Side-chain swaps in a minibinder against a SnoaL-like polyketide cyclase

The starting design is an 83-residue minibinder that lays two helices across the strands and neighbouring loops of its target, a SnoaL-like polyketide cyclase from Bacteroidota. All structures and outcomes here are computed, and none has been confirmed by experiment.

Target sequence: MRTTRQVLEDHLEKSKSGTVDEDLRLNFAENVVMLTTFGVFRGHEGMKHLAKLLREQLPEMTLTYEDFQVEGKVGFLEWSADSGNTKVKDGADSYVVRNGLIVAQTIHYTVQKKDQLRSDSLFVLIDCN

Starting design: SRIEKLEALKRRLQAVRARQRAEKQEYQRQIDDVYDTSGGKSEADVATLDRLYWQQYAVHAQIQYTIELIQLVKDELAKLRAQ

Modelled complex:
Amino acid sequence: MRTTRQVLEDHLEKSKSGTVDEDLRLNFAENVVMLTTFGVFRGHEGMKHLAKLLREQLPEMTLTYEDFQVEGKVGFLEWSADSGNTKVKDGADSYVVRNGLIVAQTIHYTVQKKDQLRSDSLFVLIDCN
Amino acid sequence: SRIEKLEALKRRLQAVRARQRAEKQEYQRQIDDVYDTSGGKSEADVATLDRLYWQQYAVHAQIQYTIELIQLVKDELAKLRAQ
């Protein structure tokens, strides 16, 4: 069974490569919960929906991992992203890993628009079931 | 040391919690502003309030999760310090 660090390092690699289905299969529990400022997403289907929305908000982004720490079953990542006319400078993710799978993750970041003033508000349907 | 690493992790999680709380307060300020400015009853106001309440609920859920992570780190620190 993989360690927490092994799971999260593979997830980070697959996040850059864009292999969402394989990342979900190998690294995420079927009952995973993802907590974002846009909503709460559950299970692999909720994660696919979130991944699509994130790609739409930050298209063609260059993702940089600024710092990564793992202690016991908890992981913490600071990241930045640049997609030309949008930036993220304050990306912060946390993870809980159990039995070699991510069971919970938070994603928190603020988007900055350089060339245009517009709302980055994105409503995401939350499965309340 | 492992204690130093766990203390650093705790501080980072506490900083994230502070940002999440500030964001939740900002959504509350915007909610209050809708009521104070236009009464909150027009179709446009209802749509704005629905969005703001949804965003506030989402960040509140993040805060609760972050609190739980901070407690897990505190518990591990207490265990190591008792050894």

On the binder's first helix, L9, L13 and V16 gather around target F76, R12 forms a salt bridge with target D67, and R19, Q20 and E23 meet target H108. On the second, Q62 hydrogen bonds to the target's backbone, while Y65 rests on target L35, V96, A104 and T106. Each variant is built on the best design so far, called the reference, and replaces it only by ranking higher.

Problem: What happens with R to H at position 12 and W to L at position 54?

Solution: The variant ranks lower, and its placement on the target is uncertain. Binder R12 pairs with target D67 and hydrogen bonds to Q69, whereas binder W54 only grazes target F38. Losing arginine is a plausible cause, but the swaps are not separated.

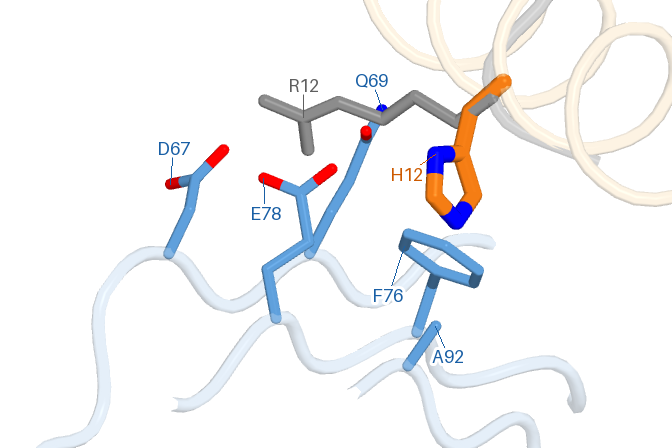
R to H at position 12, overlaid on the reference pose, with the old side chain gray, the new one orange and target residues including D67, Q69 and F76 blue. Dashes in these pictures mark polar contacts in a single prediction; the description keeps to bonds found in a majority of the models.

Problem: How does R to Y at position 12 fare?

Solution: It ranks lower too, with no reliable placement. Tyrosine could in principle stack on target F76, but it lacks the positive charge that probably suits arginine to target D67.

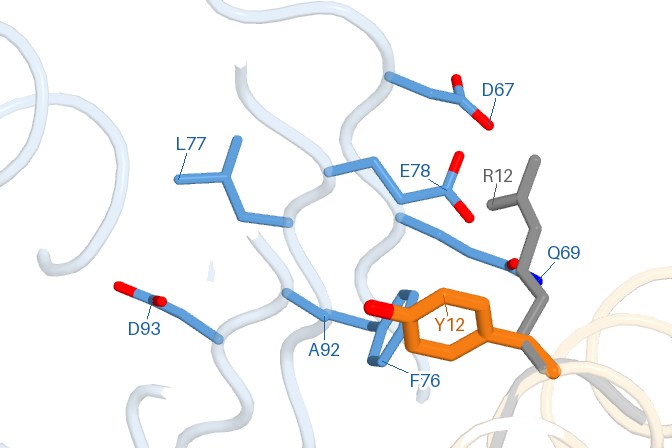
R to Y at position 12, overlaid on the reference pose near target D67, Q69 and F76.

Problem: What does W to H at position 54 do?

Solution: This variant ranks far higher and becomes the reference. On the second helix, tryptophan brushes target F38, and histidine brushes F38 and G39. Binder Q62 trades backbone hydrogen bonds with target L35 and I107 for bonding to T36. A smaller ring may let the helix settle against this loop, though such light contacts hardly explain so large a gain.

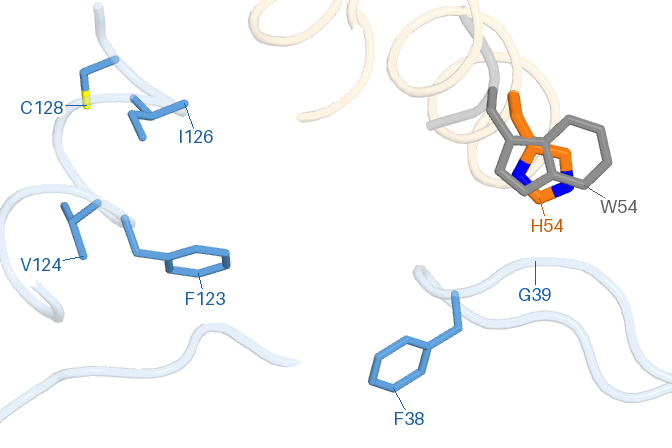
W to H at position 54, beside target F38 and G39.

Problem: What about E to Y at position 26 with Q to H at position 62?

Solution: The pair ranks lower. Binder Y26 reaches target L125, where glutamate had no lasting contact. Binder H62 lies against target L35, T106 and H108 but lacks glutamine's hydrogen bond to the T36 backbone, a loss that may outweigh the added packing.

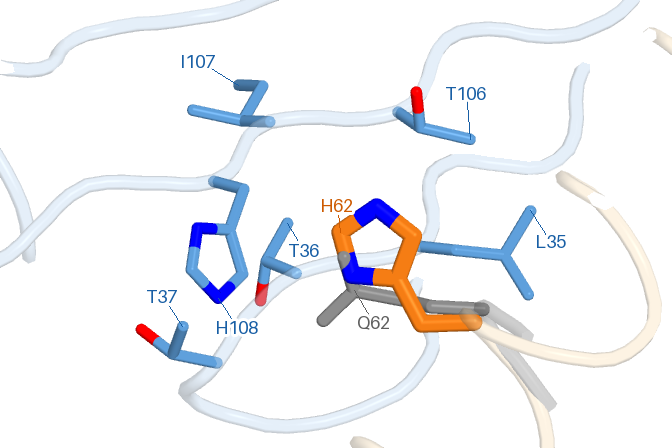
Q to H at position 62, among target L35, T36, T106 and H108.

Problem: How do R to V at position 2 and A to T at position 8 compare with the reference?

Solution: They rank far lower, leaving the binder's position unresolved. Binder R2 only skims target E71 and G72, and binder A8 skims target Q69, so contacts explain little. Both new residues branch near the backbone, which may weaken the first helix.

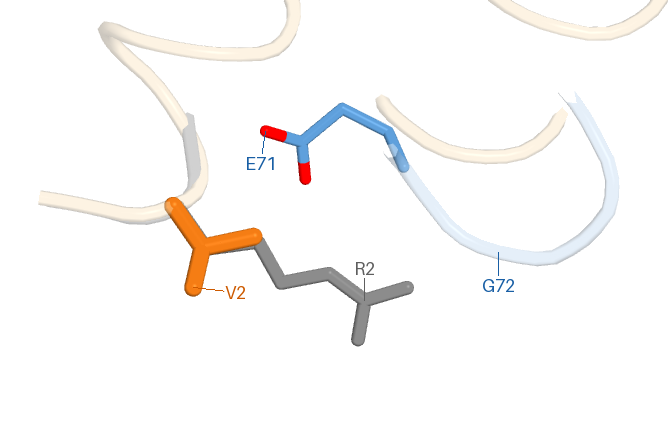
R to V at position 2, overlaid on the reference pose near target E71 and G72.

Problem: Where does R to L at position 12 land?

Solution: It ranks far lower, and the binder sits differently. Arginine's links to target D67, Q69 and F76 vanish, and leucine finds no consistent partner. Together with the tyrosine result, this suggests that the site needs a long, positively charged hydrogen bond donor.

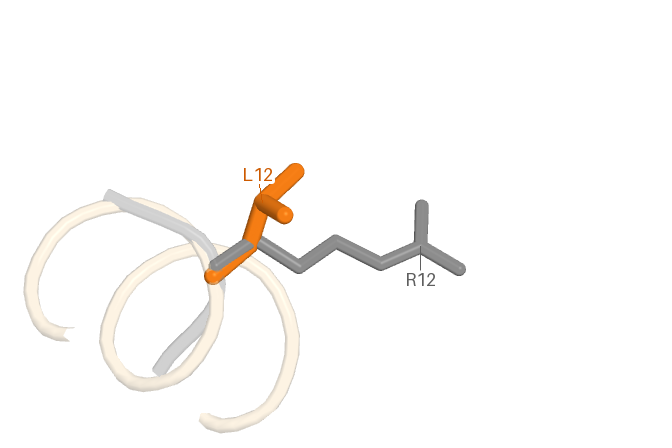
R to L at position 12, with the old binder overlaid on the new pose.

Problem: What follows from K to S at position 5 and Q to L at position 20?

Solution: The variant ranks higher, and both swaps are carried forward. Binder S5 keeps the backbone hydrogen bond to target Q69 and hydrogen bonds to E71, which lysine leaned against. Binder L20 covers target H108, as glutamine did. Binder R12 gains a salt bridge with target E78, while binder Q62 loses its bond to target T36. Either swap could be responsible.

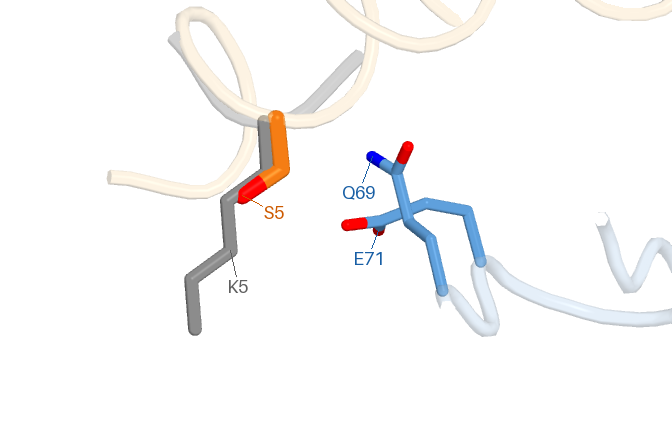
K to S at position 5, beside target Q69 and E71.

Problem: What is the effect of R to E at position 19?

Solution: The design ranks far lower and cannot be placed with confidence. Binder R19 hydrogen bonds to target H108 and the backbone of D90. Glutamate cannot donate such bonds, and the acidic D90 probably repels it.

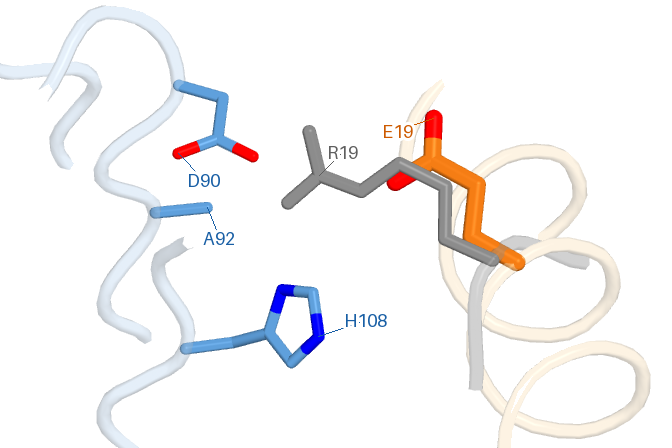
R to E at position 19, overlaid on the reference pose near target D90, A92 and H108.

Problem: How does E to Y at position 23 work with A to N at position 58?

Solution: Together they rank far lower. Binder Y23 gives up glutamate's hydrogen bond to target H108 but spreads onto T110, L122 and F123. Binder N58 keeps alanine's contact with target G39 and loses T37. Binder R12 also loses its bond to target Q69, hinting that the new bulk disturbs the wider fit.

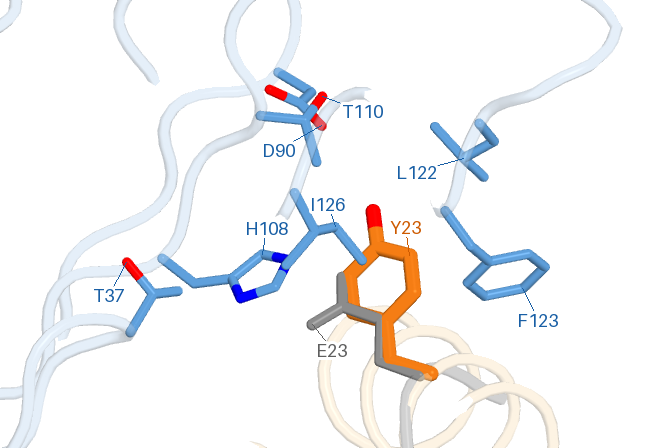
E to Y at position 23, near target H108, T110, L122 and F123.

Problem: What comes of V to K at position 59?

Solution: This swap ranks far lower. Lysine hydrogen bonds to target T37, which valine only brushed, but neighbouring binder A58 comes away from target G39. The new bond may not repay the cost of fitting a long, charged chain beside the loop.

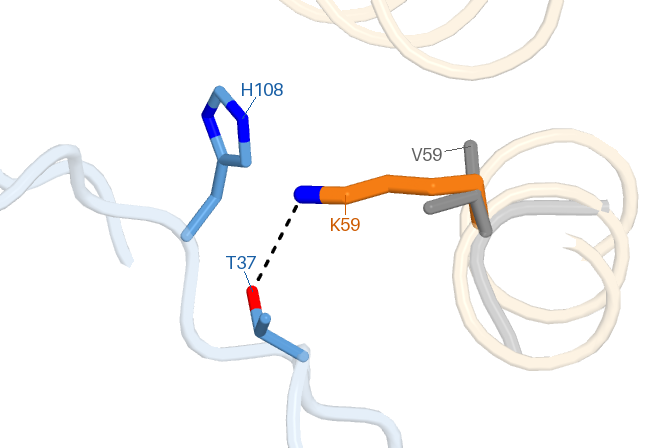
V to K at position 59, near target T37 and H108.

Problem: How does the design respond to Y to E at position 65?

Solution: It ranks far lower, with no dependable arrangement on the target. The binder's tyrosine covers a mostly nonpolar patch of target L35, V96, A104 and T106. Glutamate removes the ring and would put a charge there, which is probably costly.

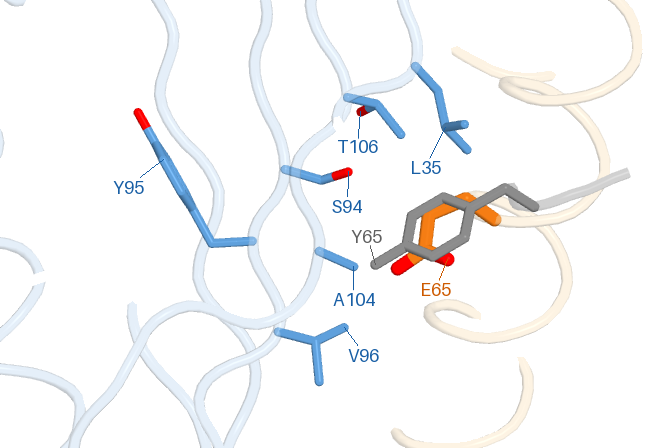
Y to E at position 65, by target L35, V96, A104 and T106.

Problem: What if Q to I at position 30 accompanies A to N at position 58?

Solution: The combination ranks lower. Binder I30 finds target F123, where glutamine had no regular partner, and binder N58 exchanges alanine's packing against target T37 for a hydrogen bond to its backbone. Binder R12 again lets go of target Q69. That recurrence points toward N58 without isolating it.

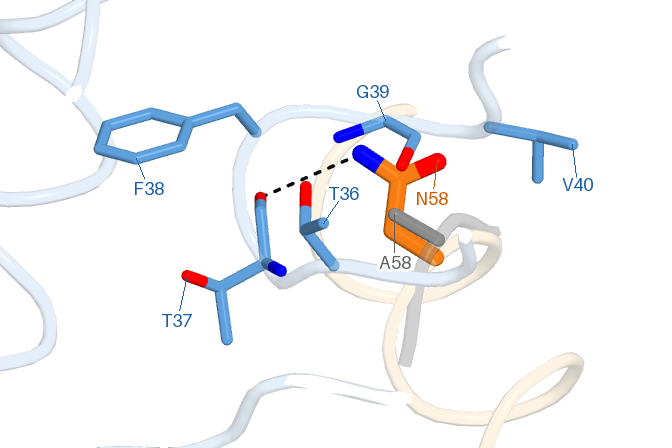
A to N at position 58, beside target T37, F38 and G39.

Problem: Where do L to A at position 9 and Y to F at position 27 leave the design?

Solution: It ranks far lower, and its docking is unclear. Binder L9 nestles against target E71 and F76, while binder Y27 has no stable contact in the reference. Shrinking the leucine seems the likelier cause.

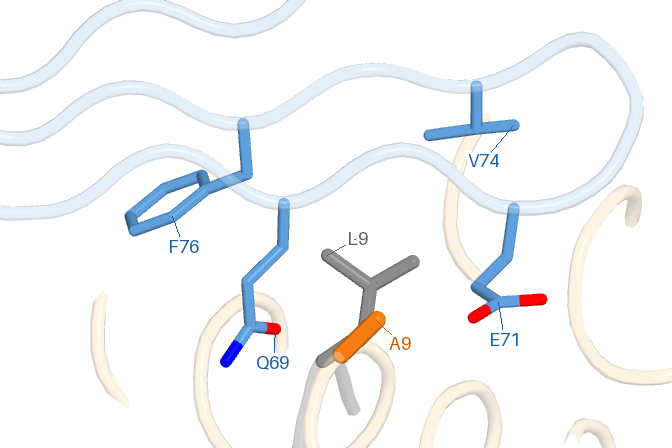
L to A at position 9, near target E71, V74 and F76.

Problem: And L to Y at position 9 with Q to H at position 55?

Solution: This pair also ranks far lower, without a trustworthy placement. Binder Q55 has only a glancing contact with target T37. Tyrosine may be too large for leucine's space between target E71 and F76, although either swap could contribute.

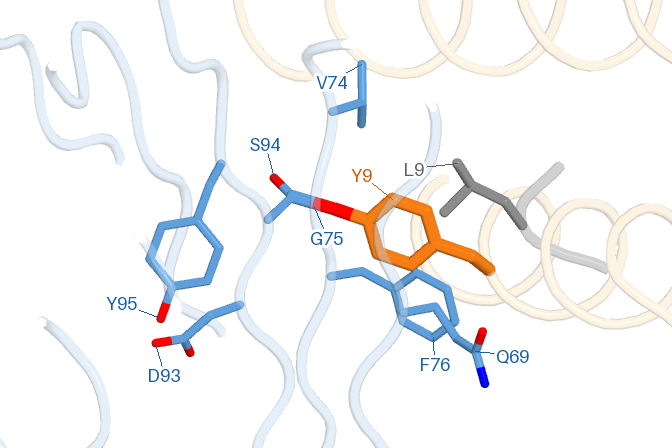
L to Y at position 9, near target Q69, V74 and F76.

Problem: What does A to S at position 58 do alone?

Solution: Serine ranks lower. The binder's alanine sits snugly on target T37 and G39, whereas serine makes only faint contact with T36, F38 and G39. This loop appears to prefer a plain methyl group to a polar hydroxyl.

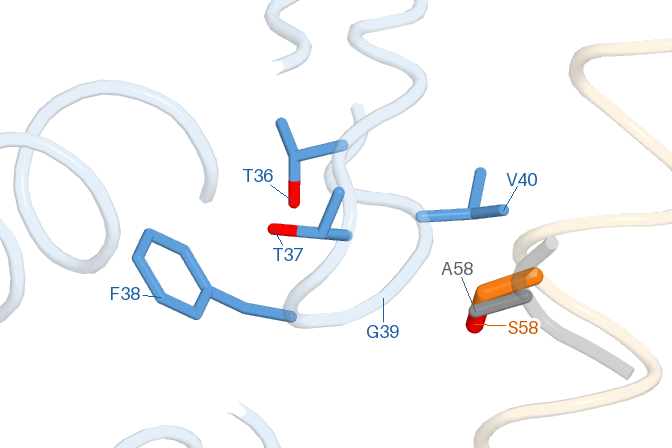
A to S at position 58, along target T36 through V40.

Problem: How do V to K at position 16 and E to K at position 23 fare?

Solution: They rank higher, giving a new reference. Binder K16 keeps valine's contact with target F76, extends onto A92, and hydrogen bonds to T106 and the backbones of A92 and T106. Lysine plausibly suits this spot because its carbon chain can lie on the ring while its amine reaches polar atoms beyond. Binder K23 loses glutamate's hold on target H108 and just grazes T37. Binder R2, Y27 and Q55 gain contacts with target E71, T37 and F38, respectively. Neither swap can take sole credit.

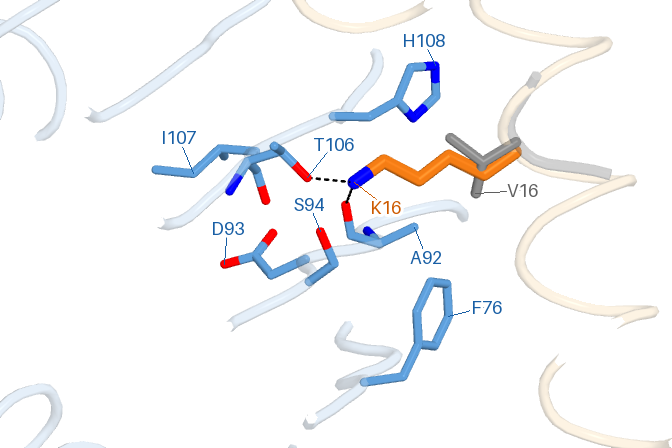
V to K at position 16, among target F76, A92 and T106.

Problem: What results from L to H at position 6 and L to Y at position 9?

Solution: The variant ranks far lower and adopts another pose. Both binder leucines lay against target E71, with L9 also on target F76. Now binder H6 has no persistent partner and Y9 meets target C128, again suggesting that tyrosine fits the original site poorly.

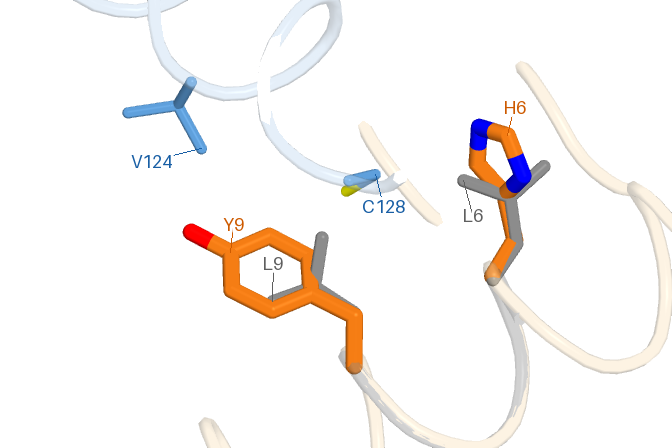
L to Y at position 9 and L to H at position 6, with the old binder overlaid on the new pose near target V124 and C128.

Problem: How does A to Q at position 58 compare?

Solution: Glutamine ranks far lower. It presses on target T37 and F38 in place of alanine's G39, and the distant binder residues S5 and R12 lose their hydrogen bonds to target Q69. The longer side chain may nudge the whole binder out of its fit.

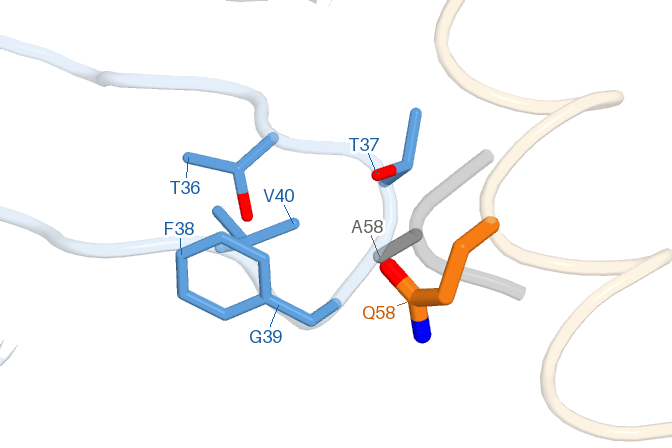
A to Q at position 58, beside target T37, F38 and G39.

Problem: What happens with A to S at position 58 and Y to F at position 65?

Solution: The result ranks far lower. Binder S58 keeps alanine's contact with target G39 and adds hydrogen bonds to the T36 and G39 backbone, while binder Q62 loses its bond to target T36. Binder F65 stays on target V96, A104 and T106 but loses L35. Serine alone did less harm to an earlier reference, so the missing tyrosine hydroxyl may matter, though it is never tested separately.

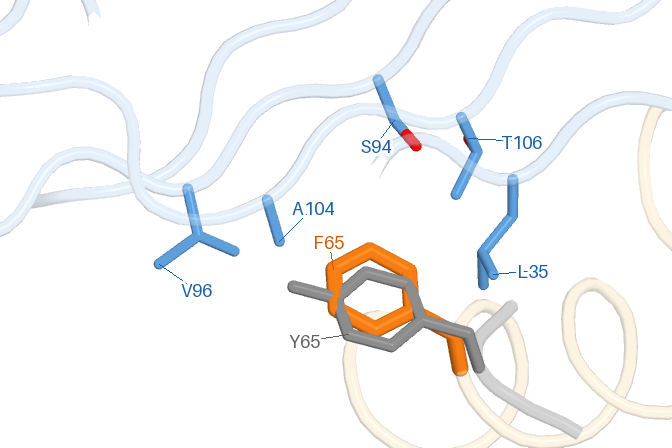
Y to F at position 65, by target L35, V96, A104 and T106.

The best design overall ranks far higher than the start and has a confidently predicted interface. It carries K to S at position 5, V to K at position 16, Q to L at position 20, E to K at position 23 and W to H at position 54.

Final design: SRIESLEALKRRLQAKRARLRAKKQEYQRQIDDVYDTSGGKSEADVATLDRLYHQQYAVHAQIQYTIELIQLVKDELAKLRAQ

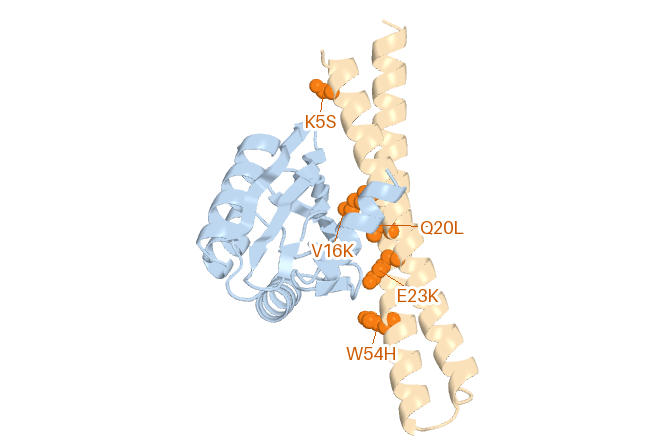
The whole final complex, with the target pale blue, the binder pale orange and side chains that differ from the start as orange spheres.

On the binder's first helix, the predictions favor leucine at position 9 against target F76, arginine at 12 for the acidic target residues D67 and E78, and arginine at 19 beside target H108. Lysine at 16, reaching target A92 and T106, is favored jointly with lysine at 23, as is serine at 5 with leucine at 20. On the second helix, they favor histidine over tryptophan at 54, compact alanine and valine at 58 and 59 against the target's T36 to G39 loop, glutamine at 62 for backbone hydrogen bonds, and tyrosine at 65 over the nonpolar patch.

They disfavor removing the positive charge at binder position 12 or reversing it at 19, larger or more polar residues at 58, lysine at 59 and an acid at 65. Variants that shrink or enlarge position 9 also rank far lower, though always with a second swap. Extra contacts at the edge of the interface do not appear to make up for disturbing this core fit.